# Holding a charged, ridged surface: an antibody against the tautomerase PptA

How can an antibody hold a surface where acids, bases and small greasy patches sit side by side? Each charge wants an opposite partner, each greasy patch wants cover, and a side chain that suits one neighbor may offend the next. That is the problem posed by this site on phenylpyruvate tautomerase PptA from Spirochaetales, a member of the 4-oxalocrotonate tautomerase family. All structures and binding effects described here are computed predictions; nothing was measured.

Target sequence: MPLVKISVRDSWTSERIKELNKVVHEGLVSALKIEDRDFFHRVYKFSKEDFVFPDFKSENFMIIELHLFPGRTDEQKEAVYREICQNVGKLGVAPADIFIQIIEQPDINWGIGGKARK

Starting antibody, heavy-chain and light-chain variable domains: VH: EVQLVQSGAEVKKPGSSVKVSCKASGYTFTSYFINWVRQAPGQGLEWMGEIYPRIGRTFYAQKFQGRVTITADKSTSTAYMELSSLRSEDTAVYYCARLSSYGDRYLHFDYWGQGTTVTVSS VL: DIQMTQSPSSLSASVGDRVTITCRISENIDKNLAWYQQKPGKAPKLLIYAADTLEDGVPSRFSGSGSGTDFTLTISSLQPEDFATYYCQHHYFRKATFGQGTKLEIK

Predicted starting complex, target first:
């Protein structure tokens, strides 16, 4: 049940964001074998003033925060980085513009329908 | 409801290739990995590989790397397994199976095809 | 590579007996283990997943237990239709492995 946050510049159109969400999700399914229906994304669009990054990044720069269940191995996490970059790359985004952060939470920290994950 | 229907039995010569089909129905084909498992006469189950049909992403057992190709046709909800450079020890029943997940952790094969017998005779 | 060893390789039992089959794994796999039943000439059928969760439609005489490296499938009162070969299986990341199987024969 990953929770996904994606930060992009406000130049991204709604149609491009729809495709971005799709290809990021596909990377998570192929890398981690999460359930395909577990598609929980939030996209944040920032003005130029509100999204600061180094000059060597382009206007396609993005931050992808992945909140995951615990227990993923280093090999699985590396697969996540590669497969998301491959998929997002099909939208014309260079790997250097894709910054991924994984945040793992213990099972007790996931509350759904009033119950903790076990 | 959920069904995986495989193509019919095949008899092949050594050195040739075989392509087995697995047609899915009763569920969203692109949402589940399809796996291929074989069983030689009198032997156990041997995993060959898998595909995520939505994007065609594949993973193969090391033993079959280079000889097996797994594909999917989303328009017909059909997965395929092709095994090349056939030998007599490739004589087996070949199964497709749908991969399911419990809690995004515990992977298992909840539905299986009926099996396709492939006989490789010299 | 993960090694999965079932015990026994075969056994004979009578209708009504309690039957226990074990699966040992070369590394800790938590509860990521499934059990399948295969009757002659048929495809395997899922019995148990996540070590101890019974698949819908499977008789309650079947149960699973274990975590880590040692797992058990139990049939509490053997029925004639339970004559089959049983497989444990672990699927993780990009690999799946089956145990070698346990053939259950009726005396």
């Amino acid at each position: 049940m990953p929770l996904v946050k994606i930060s992009v510049r406000d130049s991204w159109t709604s149609e491009r964001i729809k495709e971005l969400n799709k290809v990021v999700h596909e990377g998570l399914v192929s890398a981690l074998k999460i359930e395909d229906r577990d598609f929980f994304h939030r996209v944040y669009k920032f003005s130029k003033e509100d999204f600061v990054f180094p000059d060597f990044k382009s206007e396609n720069f993005m931050i992808i925060e992945l909140h995951l269940f615990p227990g993923r191995t280093d090999e699985q996490k590396e697969a996540v980085y590669r497969e998301i970059c491959q998929n997002v790359g099909k939208l014309g985004v260079a790997p250097a513009d894709i910054f991924i952060q994984i945040i793992e939470q213990p099972d007790i920290n996931w509350g759904i329908g009033g119950k903790a994950r076990k | 409801e959920v069904q995986l229907v495989q193509s019919g039995a095949e008899v092949k010569k050594p050195g040739s290739s075989v392509k087995v089909s697995c047609k899915a129905s009763g569920y969203t084909f692109t949402s589940y990995f399809i796996n291929w498992v074989r069983q030689a006469p009198g032997q156990g189950l041997e995993w060959m590989g898998e595909i995520y049909p939505r994007i065609g992403r594949t993973f193969y057992a090391q033993k079959f790397q280079g000889r097996v190709t797994i594909t999917a046709d989303k328009s017909t909800s059909t997965a395929y397994m092709e095994l090349s450079s056939l030998r007599s020890e490739d004589t087996a029943v070949y199964y497709c199976a749908r991969l399911s997940s419990y809690g995004d952790r515990y992977l298992h094969f909840d539905y299986w095809g009926q099996g396709t017998t492939v006989t490789v005779s010299s | 590579d993960i090694q999965m060893t079932q015990s026994p390789s075969s056994l004979s039992a009578s209708v009504g007996d309690r039957v226990t089959i074990t699966c040992r794994i070369s590394e800790n796999i938590d509860k990521n283990l499934a059990w399948y039943q295969q009757k002659p000439g048929k495809a395997p059928k899922l019995l148990i997943y996540a070590a101890d969760t019974l698949e819908d439609g499977v008789p309650s005489r079947f149960s699973g237990s274990g975590s880590g490296t040692d797992f058990t499938l139990t049939i509490s009162s053997l029925q004639p239709e339970d004559f089959a070969t049983y497989y444990c299986q672990h699927h993780y990341f990009r690999k799946a492995t089956f145990g070698q199987g346990t053939k259950l024969e009726i005396k």

Residues are numbered sequentially along each chain, not by an antibody scheme.

## The starting interface

In the starting model, the heavy-chain does much of the work. From CDR-H1, S31 hydrogen-bonds to target D36 and F33 covers V29 and K33. From CDR-H2, Y52 lies over E26, V29 and S30 and hydrogen-bonds to D36, I55 rests on E26, and E50, R54 and R57 form salt bridges with K33, D36 and E83. From CDR-H3, L99 and L107 cover K33, the D104 side chain hydrogen-bonds to the backbone of M1 and E35, and R105 pairs with D107. Light-chain Y92, F93 and R94, in CDR-L3, reach the helix around Q76 and E83.

This design is the first template. Each variant is compared with the template of the moment, which changes only when a variant outranks it.

## CDR-H2 and CDR-L3

Q: What follows from three heavy-chain replacements, Y52->K and R54->Y in CDR-H2 with G103->Q in CDR-H3?

A: The variant is predicted to destabilize the complex severely, so the template stays. Y52 had covered E26, V29 and S30 and bonded to D36; R54 had paired with D36; the G103 backbone had hydrogen-bonded to R117. The model gives no reliable placement for the new side chains. R54->Y does remove a positive charge facing an acid, a plausible cost, but the three effects cannot be separated.

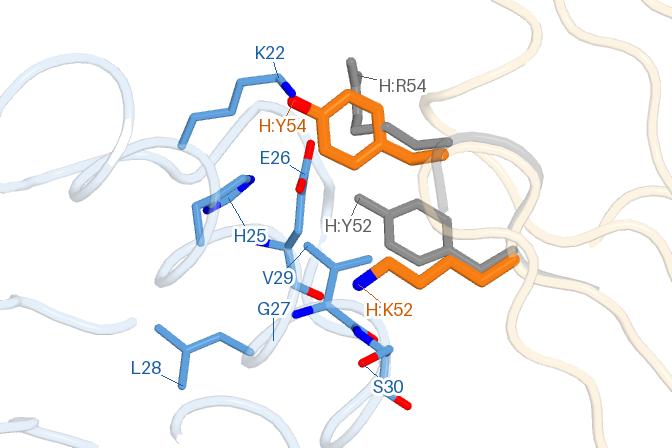
Heavy-chain Y52->K and R54->Y, laid onto the earlier design's pose, near target E26, V29 and S30; old side chains are gray, new ones orange and target residues blue. The close-ups each come from a single predicted structure, whose polar contacts are dashed; the discussion ignores those that don't recur across predictions.

Q: What does light-chain Y92->T, in CDR-L3, do?

A: This replacement is expected to enhance affinity plainly, and T92 is carried forward in the new template. Y92 had rested on T73 and Q76 and hydrogen-bonded to Q76, while T92 only grazes Q76. Nearby, light-chain F93 trades E75 and A79 for L32 and K33, and heavy-chain R105 now also covers F69. The smaller side chain may let its neighbors settle differently, though the contacts do not prove it.

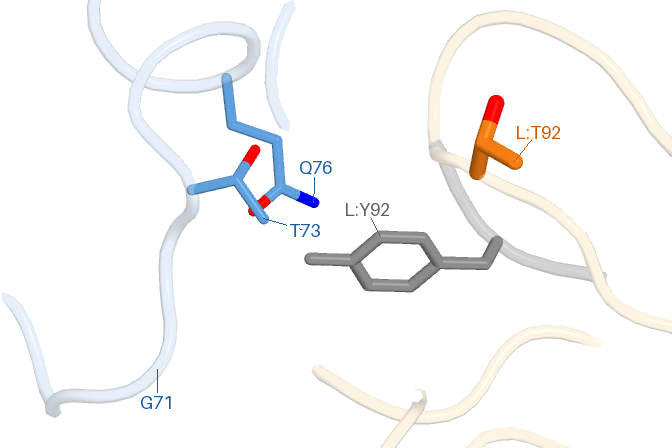
Light-chain Y92->T beside target G71, T73 and Q76.

Q: And heavy-chain S101->D and R105->K, in CDR-H3, together with light-chain F93->H, in CDR-L3?

A: The combination is strongly disfavored by the calculation, and the template is kept. S101 had made only slight contact with K33 and E35. R105 had covered F69 and paired with D107, and F93 had lain against L32, K33 and Q76. None of the new side chains is placed reliably. Histidine is more polar than phenylalanine and so may cover this patch less well, but no single replacement can be blamed.

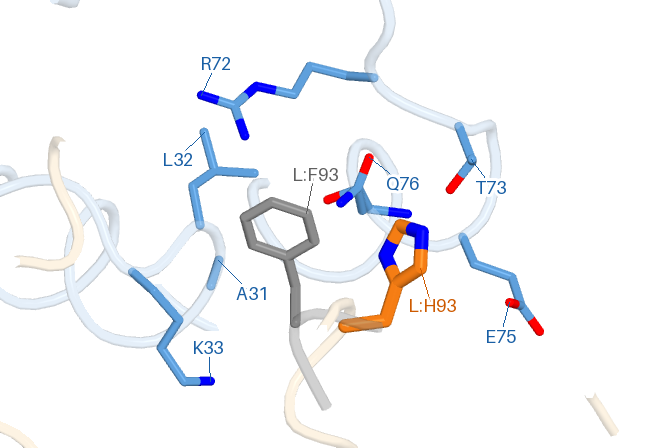
Light-chain F93->H, laid onto the earlier design's pose, near target L32, K33 and Q76.

## The CDR-H3 tip

Q: What if heavy-chain R105->L is made alone?

A: It is predicted to diminish binding sharply, so R105 remains in the template. The arginine had covered F69 and formed a salt bridge with D107; the leucine rests on R72 instead. The likely reason is charge: leucine has none to offer D107.

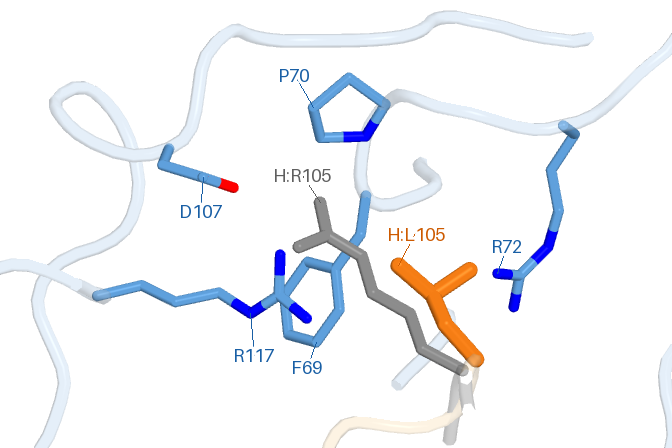
Heavy-chain R105->L near target F69, R72 and D107.

Q: What does a larger ring do at the base of the loop, with heavy-chain L99->W?

A: This variant is expected to hurt badly, and the template does not change. W99 still covers K33, just as L99 did. The differences lie elsewhere: R105 leaves F69, and light-chain F93 moves from L32 and K33 to A31 and A79. Tryptophan's extra bulk may push these neighbors aside.

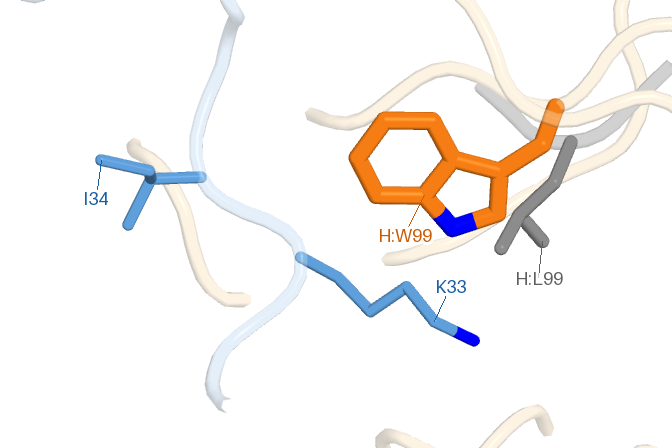
Heavy-chain L99->W near target K33 and I34.

Q: What if heavy-chain R105->G removes the side chain at position 105 altogether?

A: The calculation disfavors it plainly, though less severely than the leucine at the same position, and the template stands. G105 makes only slight contact with R72, so the cover on F69 and the salt bridge with D107 are gone. Neighboring D104 now pairs with R72 but gives up I34 and its hydrogen bond to the E35 backbone. As with leucine, the missing positive charge opposite D107 is a reasonable explanation.

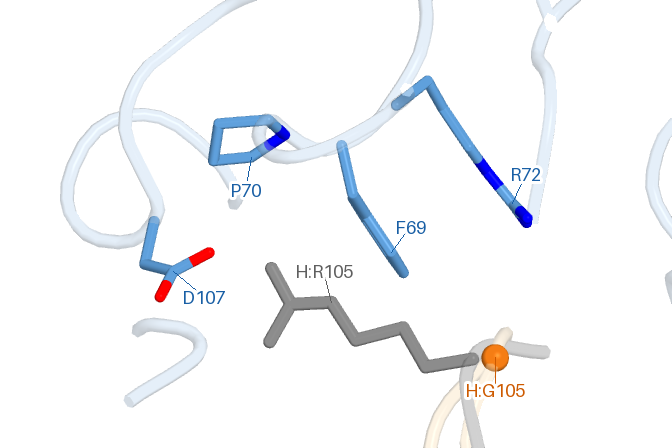
Heavy-chain R105->G near target F69, R72 and D107.

## CDR-H2 together with the CDR-H3 tip

Q: How does the template respond to heavy-chain E50->G and I55->D, in CDR-H2, plus R105->K, in CDR-H3?

A: This variant is predicted to destabilize the complex by a wide margin, and it is not carried forward. E50 had paired with K33, I55 had rested on E26, and R105 had served F69 and D107. The model does not place the replacements dependably. I55->D would set an acid near the acidic E26, which may repel it, but the shares of the three changes are unknown.

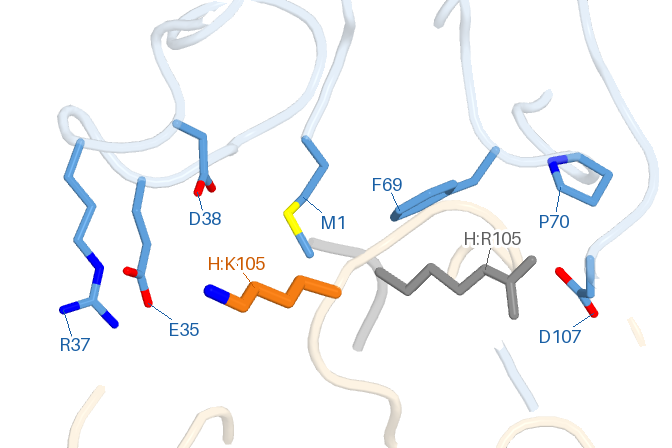
Heavy-chain R105->K near target F69, D38 and D107.

Q: What about heavy-chain R57->H, in CDR-H2, and R105->K, in CDR-H3, with light-chain R94->G, in CDR-L3?

A: Affinity is expected to fall steeply, leaving the template as it was. R57 had formed a salt bridge with E83, and R105 had paired with D107 while covering F69. Light-chain R94 had only slight contact with K33 in this template. The new positions cannot be read with confidence. Histidine is often uncharged, so it may be a weaker partner for E83, but this trial does not isolate that effect.

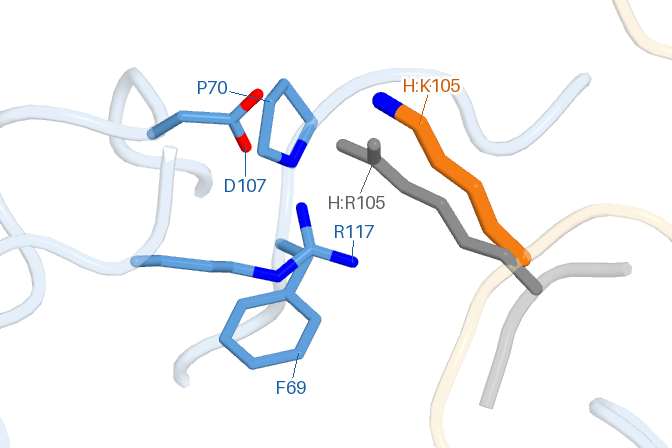
Heavy-chain R105->K near target F69, P70, D107 and R117.

Q: What do heavy-chain Y52->F and R57->M, in CDR-H2, do alongside R105->D, in CDR-H3?

A: Together they are predicted to diminish binding greatly, so the template holds. Y52 had covered E26 and V29 and hydrogen-bonded to D36, R57 had paired with E83, and R105 with D107. No trustworthy arrangement emerges for the replacements. R105->D puts a negative charge where a positive one had faced D107, a likely penalty, yet the other two changes may contribute as well.

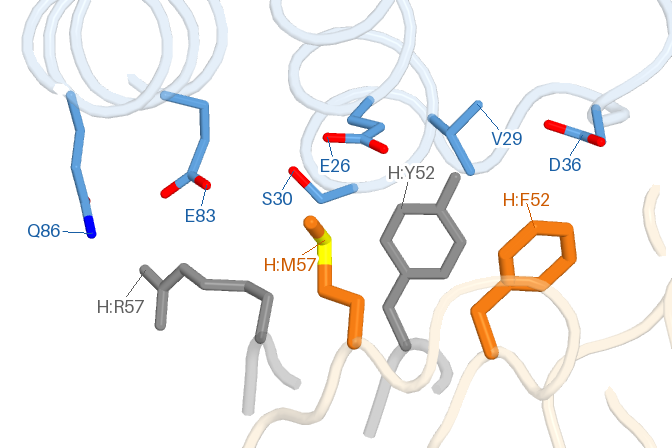
Heavy-chain Y52->F and R57->M near target E26, V29, D36 and E83.

## CDR-H3 and its light-chain neighbor

Q: What happens with heavy-chain G103->P and D104->V, in CDR-H3, and light-chain F93->L, in CDR-L3?

A: The calculation disfavors this variant heavily, and the template is retained. The D104 side chain had hydrogen-bonded to the backbone of M1 and E35; V104 covers M1 and F69 instead. Valine's side chain cannot hydrogen-bond, which probably matters. P103 also lacks the backbone hydrogen bond that G103 made to R117. L93 keeps the modelled contacts of F93, but its own effect remains untested.

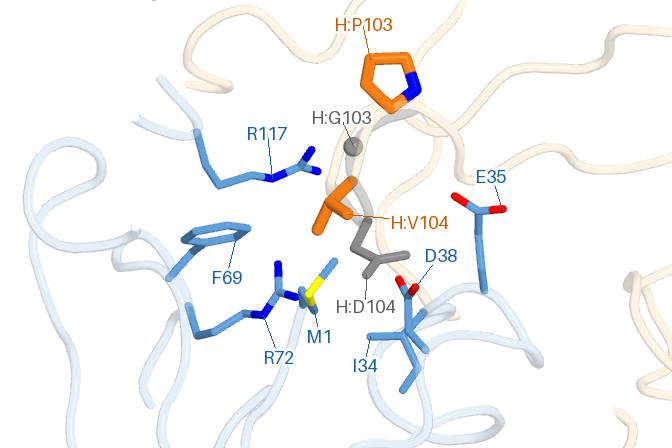
Heavy-chain D104->V and G103->P near target M1, E35, F69, R72 and R117.

Q: What of heavy-chain I55->V, in CDR-H2, and L107->E, in CDR-H3, with light-chain R94->E, in CDR-L3?

A: This set is expected to hurt severely, and none of it is kept. The direct contacts hardly change: V55 still rests on E26, E107 still lies against K33, and E94, like R94, makes only slight contact with K33. Farther off, heavy-chain R57 now sits near the like-charged R82, and light-chain F93 swaps L32 and K33 for E75. These shifts do not clearly explain so large a predicted loss.

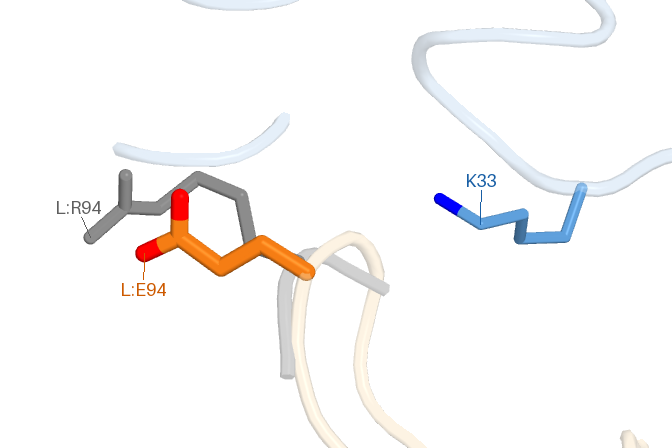
Light-chain R94->E near target K33.

## CDR-H1 and the helix-facing side chains

Q: Does heavy-chain S31->R, in CDR-H1, suit the acid it faces?

A: It is predicted to destabilize the complex plainly, so S31 stays in the template. S31 both touches D36 and hydrogen-bonds to it; R31 still touches D36, but the hydrogen bond is gone and the model shows no salt bridge in its place. Elsewhere, the G103 backbone loses R117, and light-chain F93 leaves L32 and K33 for A79. Arginine's greater size may be what disturbs the fit, since its charge alone should suit D36.

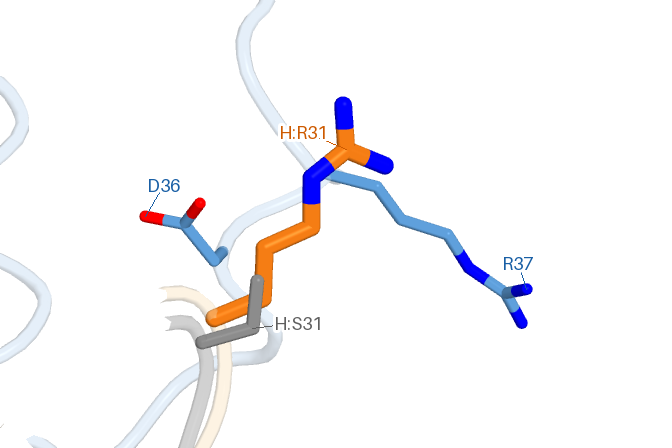
Heavy-chain S31->R near target D36 and R37.

Q: What if heavy-chain R105->L, in CDR-H3, joins light-chain T53->I, in CDR-L2, and R94->P, in CDR-L3?

A: Binding is predicted to diminish sharply, and the template carries on unchanged. L105 again rests on R72, without the salt bridge to D107. Position 53 has no steady target contact before or after, and P94 loses the slight touch R94 had on K33. Light-chain F93 also gives up L32, K33 and its backbone hydrogen bond. The missing charge at 105 is a likely contributor, because leucine there is also poor alone; the light-chain effects are not separated.

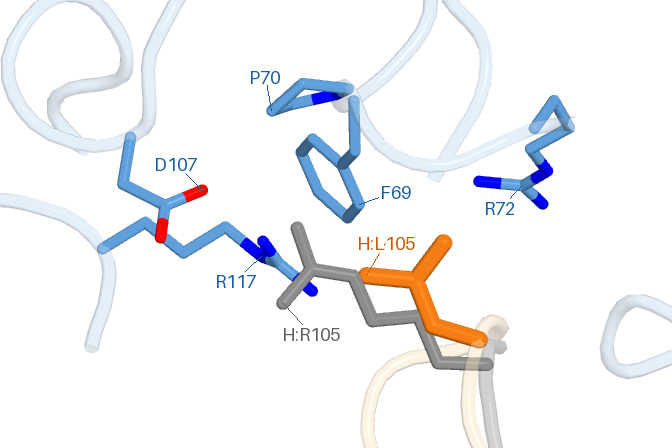
Heavy-chain R105->L near target F69, R72 and D107.

Q: How much can change with heavy-chain I55->L, a swap between side chains of equal size in CDR-H2?

A: A great deal, by this calculation: the variant is strongly disfavored, and I55 remains. L55 still rests on E26, as I55 did. However, Y52 loses E26, the G103 backbone loses R117, and light-chain F93 exchanges L32 for E75. The two side chains differ in shape, not in polarity, so fit is the likelier issue, though the contacts do not fully account for the size of the drop.

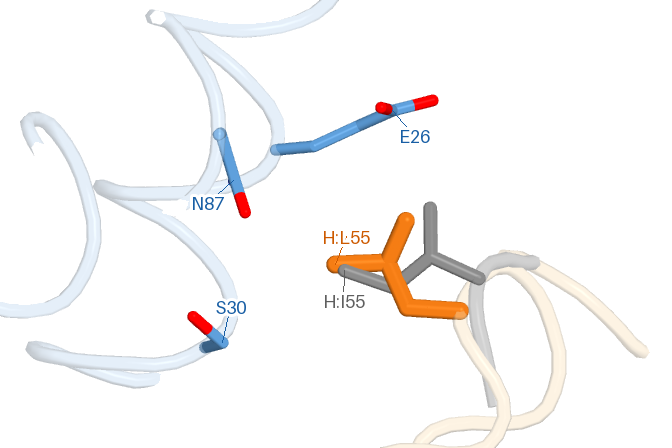
Heavy-chain I55->L near target E26, S30 and N87.

Q: What about three heavy-chain replacements, S31->E in CDR-H1, Y52->A in CDR-H2 and R105->G in CDR-H3?

A: They are expected to reduce affinity drastically, so the template survives. S31 and Y52 had both hydrogen-bonded to D36, Y52 had also covered E26 and V29, and R105 had paired with D107. The new side chains have no dependable placement. S31->E would bring an acid toward D36, where repulsion is likely, but the loss cannot be divided among the three.

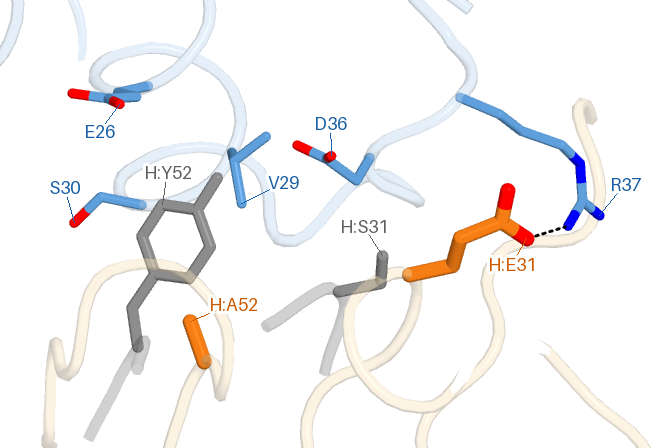
Heavy-chain S31->E and Y52->A near target E26, V29, S30 and D36.

Q: And heavy-chain Y52->K, made alone in CDR-H2?

A: This single replacement is predicted to destabilize the complex severely, and Y52 is retained. The tyrosine had covered E26 and V29 and hydrogen-bonded to D36, whereas the lysine cannot be placed with confidence. Lysine might seem a fair partner for nearby acids, but it lacks the aromatic ring that covers V29, which may be the greater loss.

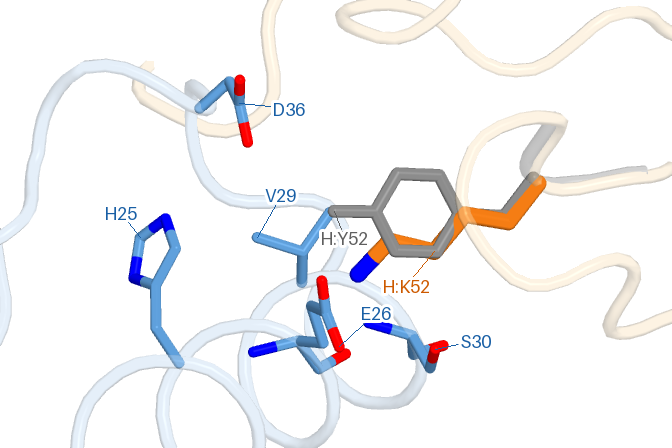
Heavy-chain Y52->K, laid onto the earlier design's pose, near target E26, V29, S30 and D36.

## CDR-H3 beside the light-chain loops

Q: What do heavy-chain S100->K, in CDR-H3, and light-chain T53->I, in CDR-L2, and R94->P, in CDR-L3, do together?

A: The trio is predicted to boost binding plainly, and all three replacements enter the template. S100 had no steady target contact; K100 forms a salt bridge with E35. That new pairing of opposite charges is the clearest candidate for the gain. Still, I53 touches nothing steadily, P94 only grazes E75, and F93 loses L32, K33 and its backbone hydrogen bond, so the credit stays shared.

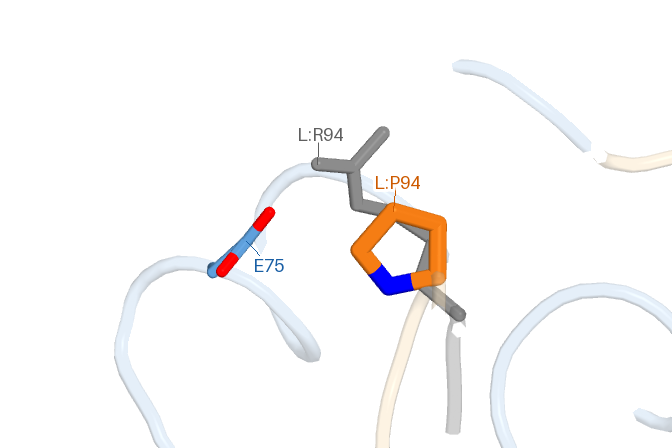
Light-chain R94->P near target E75.

## The best design

The best design is this latest template, carrying heavy-chain S100->K and light-chain T53->I, Y92->T and R94->P. It is predicted to bind far better than the starting antibody.

Final sequence, heavy-chain and light-chain variable domains: VH: EVQLVQSGAEVKKPGSSVKVSCKASGYTFTSYFINWVRQAPGQGLEWMGEIYPRIGRTFYAQKFQGRVTITADKSTSTAYMELSSLRSEDTAVYYCARLKSYGDRYLHFDYWGQGTTVTVSS VL: DIQMTQSPSSLSASVGDRVTITCRISENIDKNLAWYQQKPGKAPKLLIYAADILEDGVPSRFSGSGSGTDFTLTISSLQPEDFATYYCQHHTFPKATFGQGTKLEIK

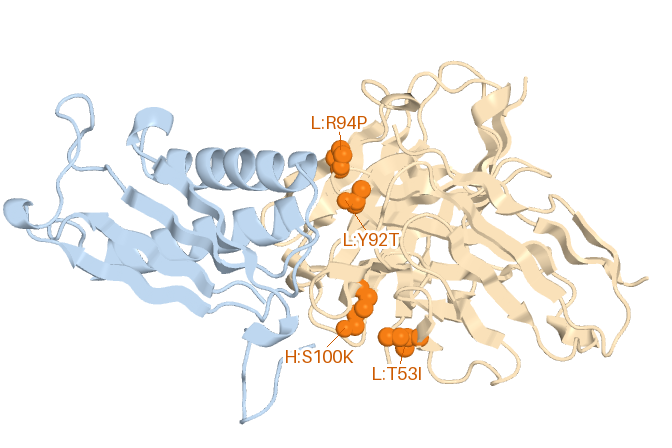
The whole final complex, with the target pale blue, the antibody pale orange and the side chains that differ from the start shown as orange spheres.

## What this target wants from a binder

The predictions favor a heavy-chain that matches the site charge for charge while keeping its greasy contacts intact. The clearest case is position 105, where an arginine faces D107 and covers F69. Leucine and glycine are each poor there alone; lysine and aspartate appear only in losing combinations, so their own effects remain open.

At position 52, the predictions favor a tyrosine, which combines an aromatic face for V29 with a hydrogen bond to D36. Lysine fails there alone, while phenylalanine and alanine were tried only in company. Position 55 favors isoleucine against E26: even leucine is costly, and valine and aspartate are unresolved. Position 99 favors leucine over the bulkier tryptophan on K33, and position 31 favors a small serine beside D36 over arginine.

Other lessons are more tentative. E50 opposite K33, R57 opposite E83 and D104 at the backbone of M1 and E35 all look worth keeping, but each was changed only alongside other residues. A lysine at 100, facing E35, is promising on the same terms.

On the light-chain, a small threonine at 92 is favored over tyrosine. F93 shifts its contacts in better and worse variants alike, so no particular set of partners seems essential. What the predictions advise against is removing the charge opposite D107, adding bulk at 31 or 99, and assuming that a replacement is safe because its direct contact survives.